The target is a von Hippel-Lindau disease tumour suppressor beta domain-containing protein from Micromonospora, possibly a single domain of it: MRSTGGGRSTYVDFVNARRERVVVYWLDWDGRRRQYRTLGPGESYRQQTYVGHPWVVTNDRGWALACFQPEPETRRAVVR

The starting binder is an antibody Fv: VH: EVQLVQSGAEVKKPGASVKVSCKASGYTFTRYDIHWVRQAPGQGLEWIGYIYADDGDTTYRRKFQGRVTMTADTSTSTVYMELSSLRSEDTAVYYCARVEYDSPFTPYFAYWGQGTLVTVSS VL: DVQVTQSPSSLSASVGDRVTITCRSSQSLGEDGGPNPLSWYLHKPGKAPQLLIYEASNRASGVPDRFSGSGSGTDFTLTISSLQPEDFATYYCQQTFSDPYTFGQGTKVEIK

Numbering is sequential along each chain; binder residues are marked heavy or light, and all others are the target's. Every structure and outcome described here is a computed prediction, with no experimental measurement behind it.

At the outset, CDR-H1 and CDR-H2 meet the target's glycine-rich loop from Gly5 to Arg8, where heavy Asp55 and heavy Asp57 form salt bridges with Arg8. CDR-H3 lies over strands bearing Trp26, Tyr36, Gln48 and Tyr50. CDR-L1 follows Gln35 to Thr38, and CDR-L3 reaches Tyr11 and Tyr45.

## Variant 1: heavy F105N

The CDR-H3 swap heavy F105N is predicted to be beneficial. The phenylalanine rests against Trp26 and Tyr36. The asparagine keeps Trp26, reaches Thr49 and Trp55, and hydrogen-bonds to Thr49, His53 and the Gln48 backbone. Its amide probably satisfies polar groups among the aromatic residues, which a phenyl ring cannot do. This variant becomes the current lead.

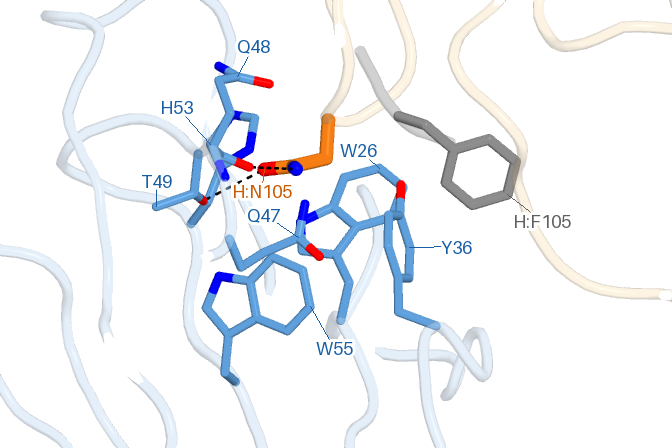
Heavy F105N near target Trp26, Thr49 and His53, with the old side chain gray, the new one orange and target residues blue. In every panel, a dashed line is a polar contact in that particular model; a bond that most other predictions lack is treated as absent in the text.

## Variant 2: heavy S103R

Heavy S103R, in the same loop, is predicted to be strongly deleterious. Where serine only grazes Trp29, arginine lies against Trp26 and hydrogen-bonds to Tyr36. Heavy Asn105 loses Trp26, however, suggesting that the long side chain competes for surface already in use. The swap is dropped.

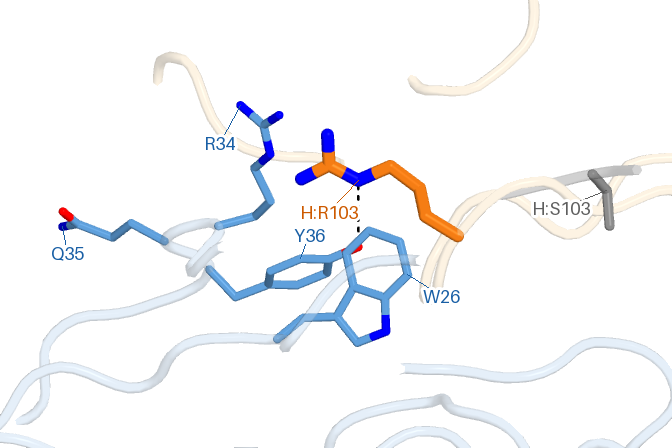
Heavy S103R beside target Trp26 and Tyr36, with the old binder laid onto the new pose.

## Variant 3: heavy R31D

In CDR-H1, heavy R31D is predicted to be neutral. Hydrogen bonds to the Gly5 and Gly7 backbone give way to packing against Gly6, whose backbone also gains a bond from heavy Tyr52. The exchange appears even, so positive charge seems dispensable here. The current lead keeps its arginine.

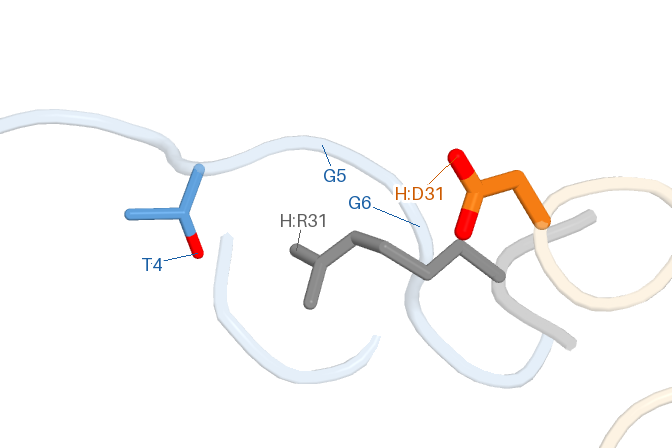
Heavy R31D with target Thr4, Gly5 and Gly6.

## Variant 4: heavy D102R, light E31Y

Pairing heavy D102R in CDR-H3 with light E31Y in CDR-L1 is predicted to be highly deleterious. In the current lead, heavy Asp102 hardly reaches Trp29, whereas light Glu31 hydrogen-bonds to Gln35 and Thr38 and lies against Arg37. Losing those bonds may matter, but the variant has no reliable modelled pose, so neither swap can be singled out. Both are discarded.

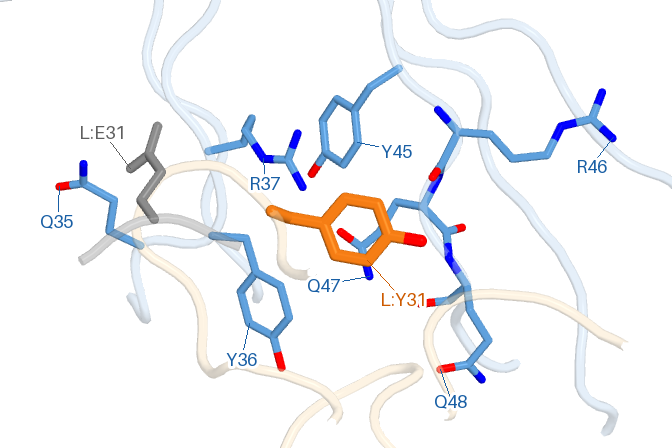
Light E31Y near target Gln35, Tyr36 and Arg37, with the variant laid onto the earlier pose.

## Variant 5: heavy Y52S and D102N

Heavy Y52S in CDR-H2 and heavy D102N in CDR-H3 are together predicted to be markedly deleterious. Serine loses the tyrosine's packing against Gly7 and Arg8, while heavy Asn102 stays peripheral. The pose shifts and heavy Asp57 parts from Arg8, perhaps because the ring helps seat the target loop. The current lead stands.

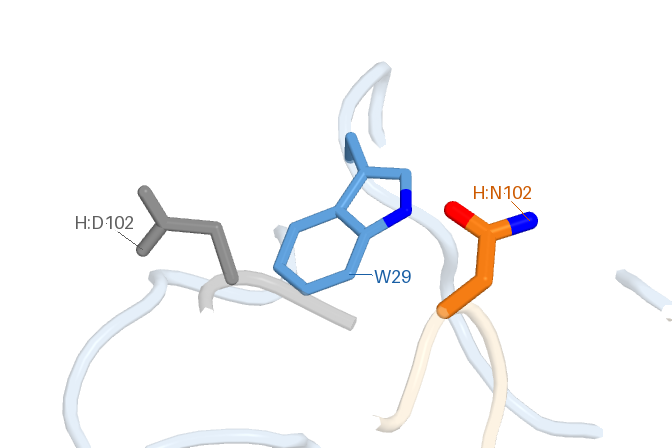
Heavy D102N and target Trp29, with the old binder superposed on the new pose.

## Variant 6: heavy D57G and P104A, light E31P

A large deleterious effect is predicted for heavy D57G, heavy P104A and light E31P. The glycine gives up a salt bridge with Arg8, and the alanine scarcely reaches Trp26, which heavy Pro104 had covered. Light Pro31 touches Tyr36 but lacks the glutamate's bonds to Gln35 and Thr38. Each loss could contribute, and none of the swaps is kept.

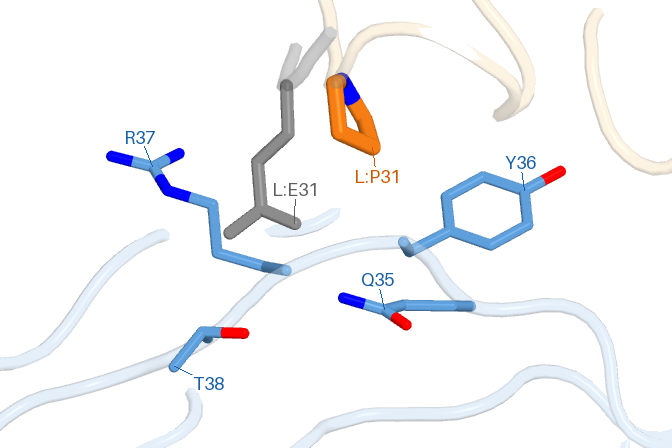
Light E31P along target Gln35 to Thr38.

## Variant 7: heavy D33L and Y52R

Heavy D33L in CDR-H1, combined with heavy Y52R, is predicted to be deleterious. The binder adopts a different pose, in which the leucine meets Trp29, whereas the aspartate had skimmed Ser9 and Tyr50. The arginine leaves the tyrosine's partners, Gly7 and Arg8, for Trp29, the Ser3 backbone and Arg2, whose like charge may repel it. The pair is set aside.

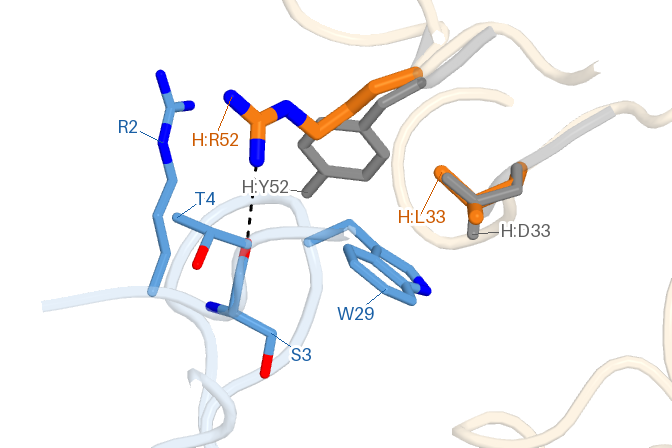
Heavy Y52R and D33L near target Arg2, Ser3 and Trp29, with the old binder laid onto the new pose.

## Variant 8: light D99E

The CDR-L3 swap light D99E is predicted to be strongly deleterious. Aspartate hydrogen-bonds to Tyr11 through both backbone and side chain, while glutamate makes only glancing contact. With the charge unchanged, the extra methylene probably spoils the geometry in this setting. The current lead is unchanged.

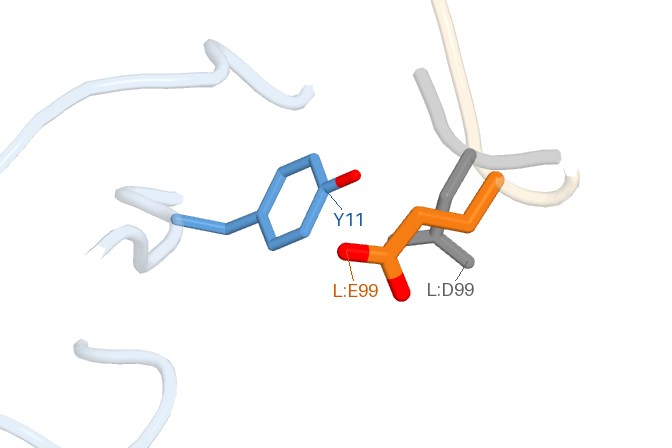
Light D99E beside target Tyr11.

## Variant 9: heavy D57F, light P35V and S98D

Together, heavy D57F, light P35V and light S98D are predicted to be beneficial. Heavy Phe57 forgoes the salt bridge but stays against Arg8, a plausible partner for an aromatic ring. Light Val35 retains Tyr36 and adds a backbone hydrogen bond with Gln35, possibly because valine has the amide hydrogen that proline lacks. Light Asp98 turns simple contact with Tyr11 into a hydrogen bond. Their contributions cannot be separated, and all three enter the current lead.

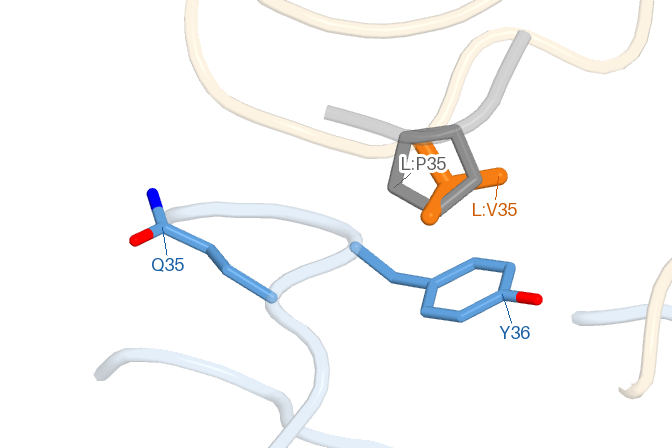
Light P35V with target Gln35 and Tyr36.

## Variant 10: light G34N

Light G34N, in CDR-L1, is predicted to be severely deleterious. The glycine only brushes Gln35 and Tyr36. Asparagine settles against Gln35, but light Glu31 loses its bond to that residue and light Leu29 its backbone bond to Arg37. Glycine may permit a loop shape that asparagine disturbs, and it stays in the current lead.

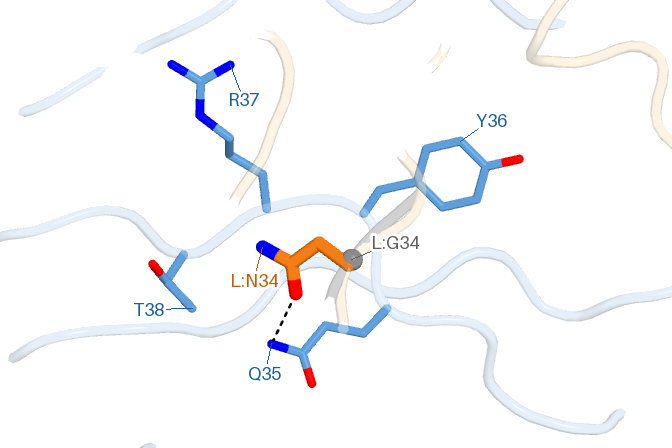
Light G34N along target Gln35 to Thr38.

## Variant 11: heavy T106F, light D99E

Heavy T106F with light D99E is predicted to be beneficial. In CDR-H3, threonine's hydrogen bond to Tyr36 is replaced by a ring spanning Tyr36, Gln47 and Gln48, plus a backbone bond to Gln48. Light Glu99 now lies against Tyr11 and hydrogen-bonds to it, though without the aspartate's backbone bond. Since light D99E alone is unfavorable in variant 8, the phenylalanine is the likelier source of the gain, but the background has also changed. Both swaps are carried forward.

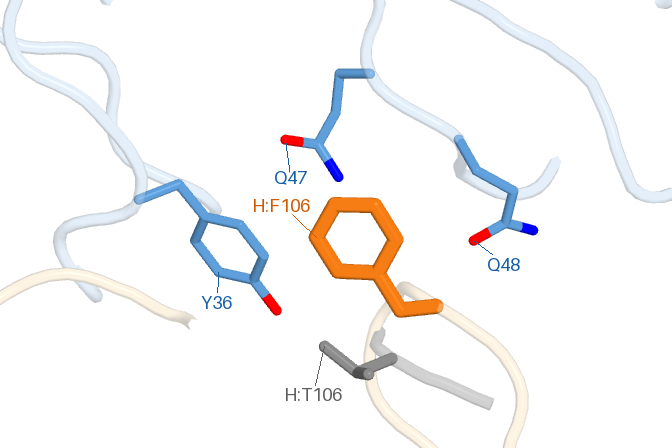
Heavy T106F with target Tyr36, Gln47 and Gln48.

## Variant 12: heavy Y32S, S103M and N105Y

The combination of heavy Y32S, S103M and N105Y is predicted to be highly deleterious. In the current lead, heavy Tyr32 meets Gly6, heavy Ser103 is marginal, and heavy Asn105 hydrogen-bonds to Tyr36, Thr49 and His53. Tyrosine seems unlikely to reproduce that compact network, although no dependable pose is available to show this. The swaps are dropped.

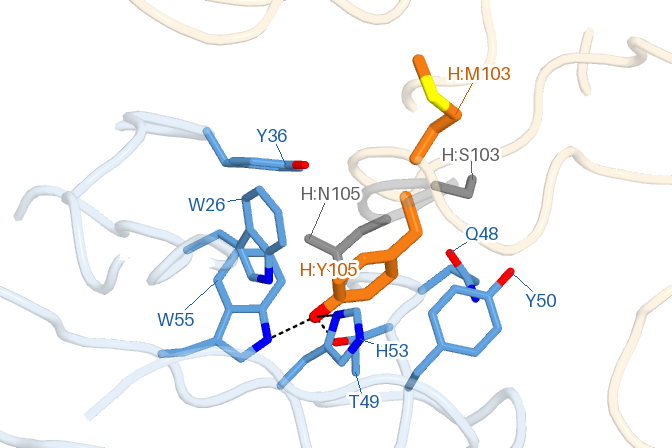
Heavy N105Y and S103M near target Trp26, Tyr36, Thr49 and His53.

## Variant 13: heavy D33E, light L29I and G30Y

Heavy D33E in CDR-H1, with light L29I and G30Y in CDR-L1, is predicted to be strongly deleterious. Heavy Asp33 only skims Ser9 and Tyr50, and the two original light residues hardly reach Arg37. The variant cannot be placed with confidence, and these faint contacts do not explain the result. The current lead is retained.

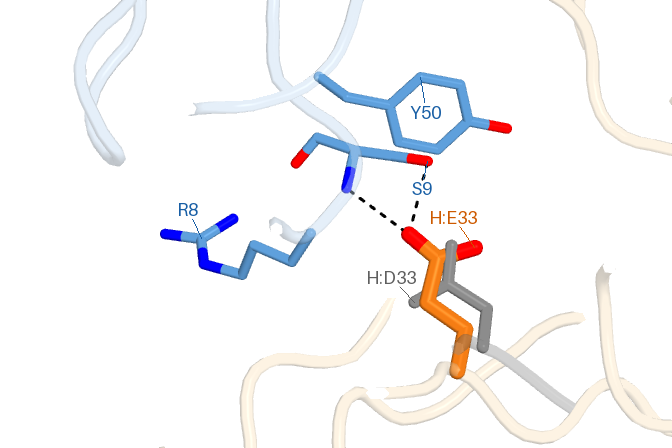
Heavy D33E near target Arg8, Ser9 and Tyr50.

## Variant 14: heavy F57D, light G34N

For heavy F57D with light G34N, the prediction is markedly deleterious. Aspartate trades ring packing for the original salt bridge with Arg8, light Asn34 remains at the edge of the interface, and heavy Arg31 loses its bonds to Gly5 and Gly7. Variant 10 suggests that light G34N could account for the decline, leaving the reversion's effect unresolved. Neither swap is kept.

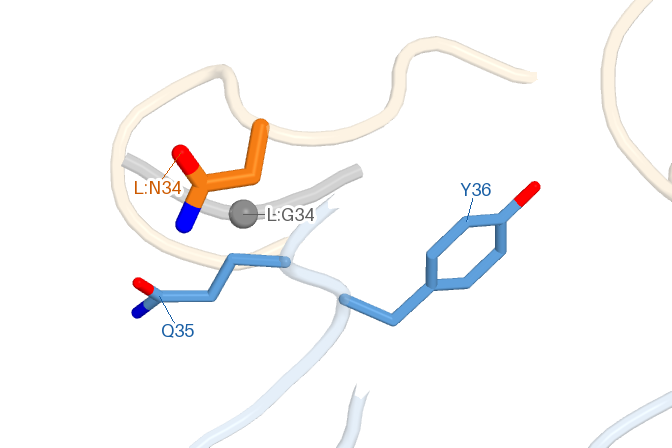
Light G34N beside target Gln35 and Tyr36.

## Variant 15: light E31D and D98S

Light E31D and D98S are jointly predicted to be neutral. The shorter acid keeps Arg37 and the Thr38 backbone but loses the bonds to the Gln35 and Thr38 side chains. Light Asp98 by now scarcely touches Tyr11, so serine has little to lose. Light Tyr101 loses its bond to Tyr11, perhaps offset by light Val35 regaining its bond with Gln35. The current lead stands.

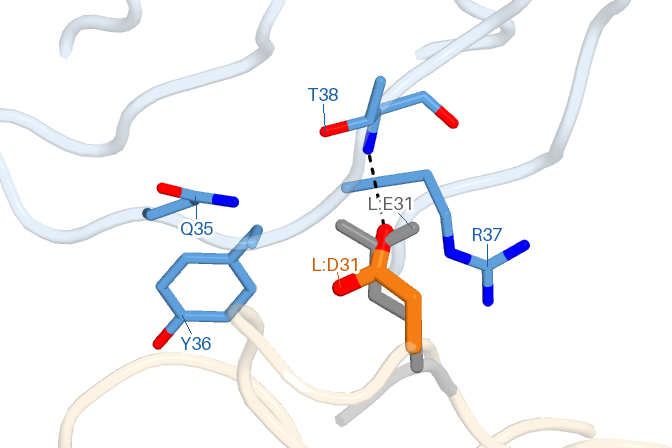
Light E31D along target Gln35 to Thr38.

## Variant 16: light G34N and D98S

Combining light G34N with light D98S is predicted to be severely deleterious. The asparagine presses closer to Tyr36 than glycine does, the serine has no stable partner, and heavy Phe106 and heavy Pro107 lose their packing against Gln48. Because light D98S belongs to a neutral pair in variant 15, the asparagine is the likelier cause. Both are discarded.

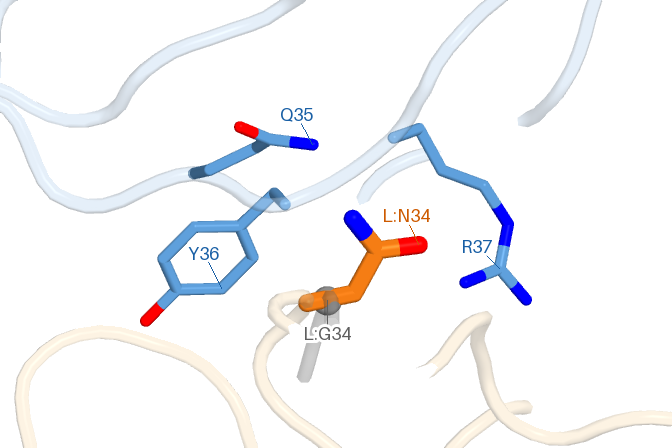
Light G34N with target Gln35, Tyr36 and Arg37.

## Variant 17: light G34N

Made alone on the current lead, light G34N is again predicted to be strongly deleterious. Glycine's faint contacts give way to packing against Arg34, while heavy Arg31 loses its bond with Gly7, heavy Asp102 its contact with Trp29, and heavy Asn105 its bond to Tyr36. The lost contacts differ among the variants carrying this swap, which points to a general problem of loop shape or fit. The glycine stays.

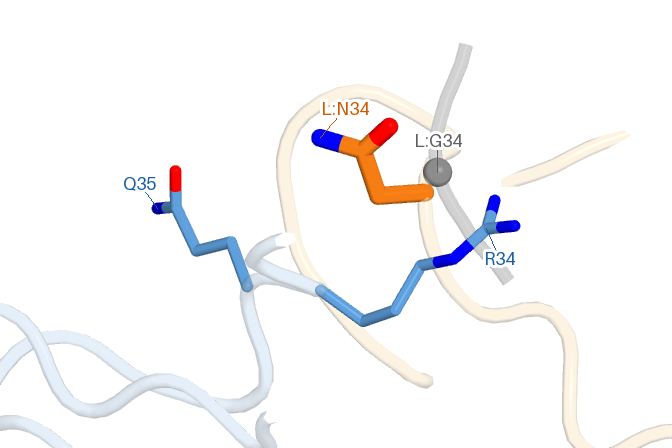
Light G34N near target Arg34 and Gln35, with the old binder laid onto the new pose.

## The resulting design

Variant 11 is the best overall, carrying heavy D57F, F105N and T106F with light P35V, S98D and D99E. It is predicted to be a large improvement on the start, and its interface is modelled with confidence.

Its sequence is: VH: EVQLVQSGAEVKKPGASVKVSCKASGYTFTRYDIHWVRQAPGQGLEWIGYIYADDGFTTYRRKFQGRVTMTADTSTSTVYMELSSLRSEDTAVYYCARVEYDSPNFPYFAYWGQGTLVTVSS VL: DVQVTQSPSSLSASVGDRVTITCRSSQSLGEDGGVNPLSWYLHKPGKAPQLLIYEASNRASGVPDRFSGSGSGTDFTLTISSLQPEDFATYYCQQTFDEPYTFGQGTKVEIK

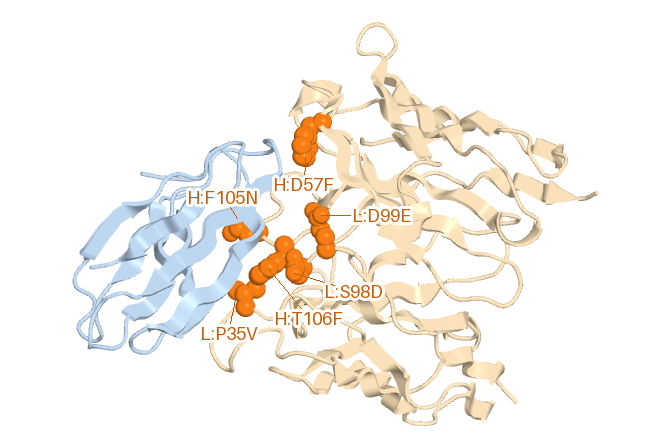
The whole final complex, with the target pale blue, the binder pale orange and side chains that differ from the start as orange spheres.

The predictions favor a CDR-H3 that mixes polar and hydrophobic side chains: heavy Pro104 against Trp26, a small amide at heavy 105 bonding to Tyr36, Thr49 and His53, and probably an aromatic ring at heavy 106 across Tyr36, Gln47 and Gln48. Around Arg8, they favor heavy Tyr52 and the acidic heavy Asp55, with room for a ring at heavy 57. Heavy 31 accepts either arginine or aspartate.

On the light chain, the favored pattern is an acid at light 31 beside Arg37 and Thr38, glycine at light 34, and a small hydrophobic residue at light 35 against Tyr36. CDR-L3 supplies light Phe97 for Tyr45 and hydrogen-bonding partners for Tyr11, although the suitable acid length at light 99 appears to depend on context. The predictions argue against asparagine at light 34, arginine at heavy 103, a bulky ring at heavy 105, and removing several established contacts at once. They also caution that a residue making little contact with the target is not necessarily free to change.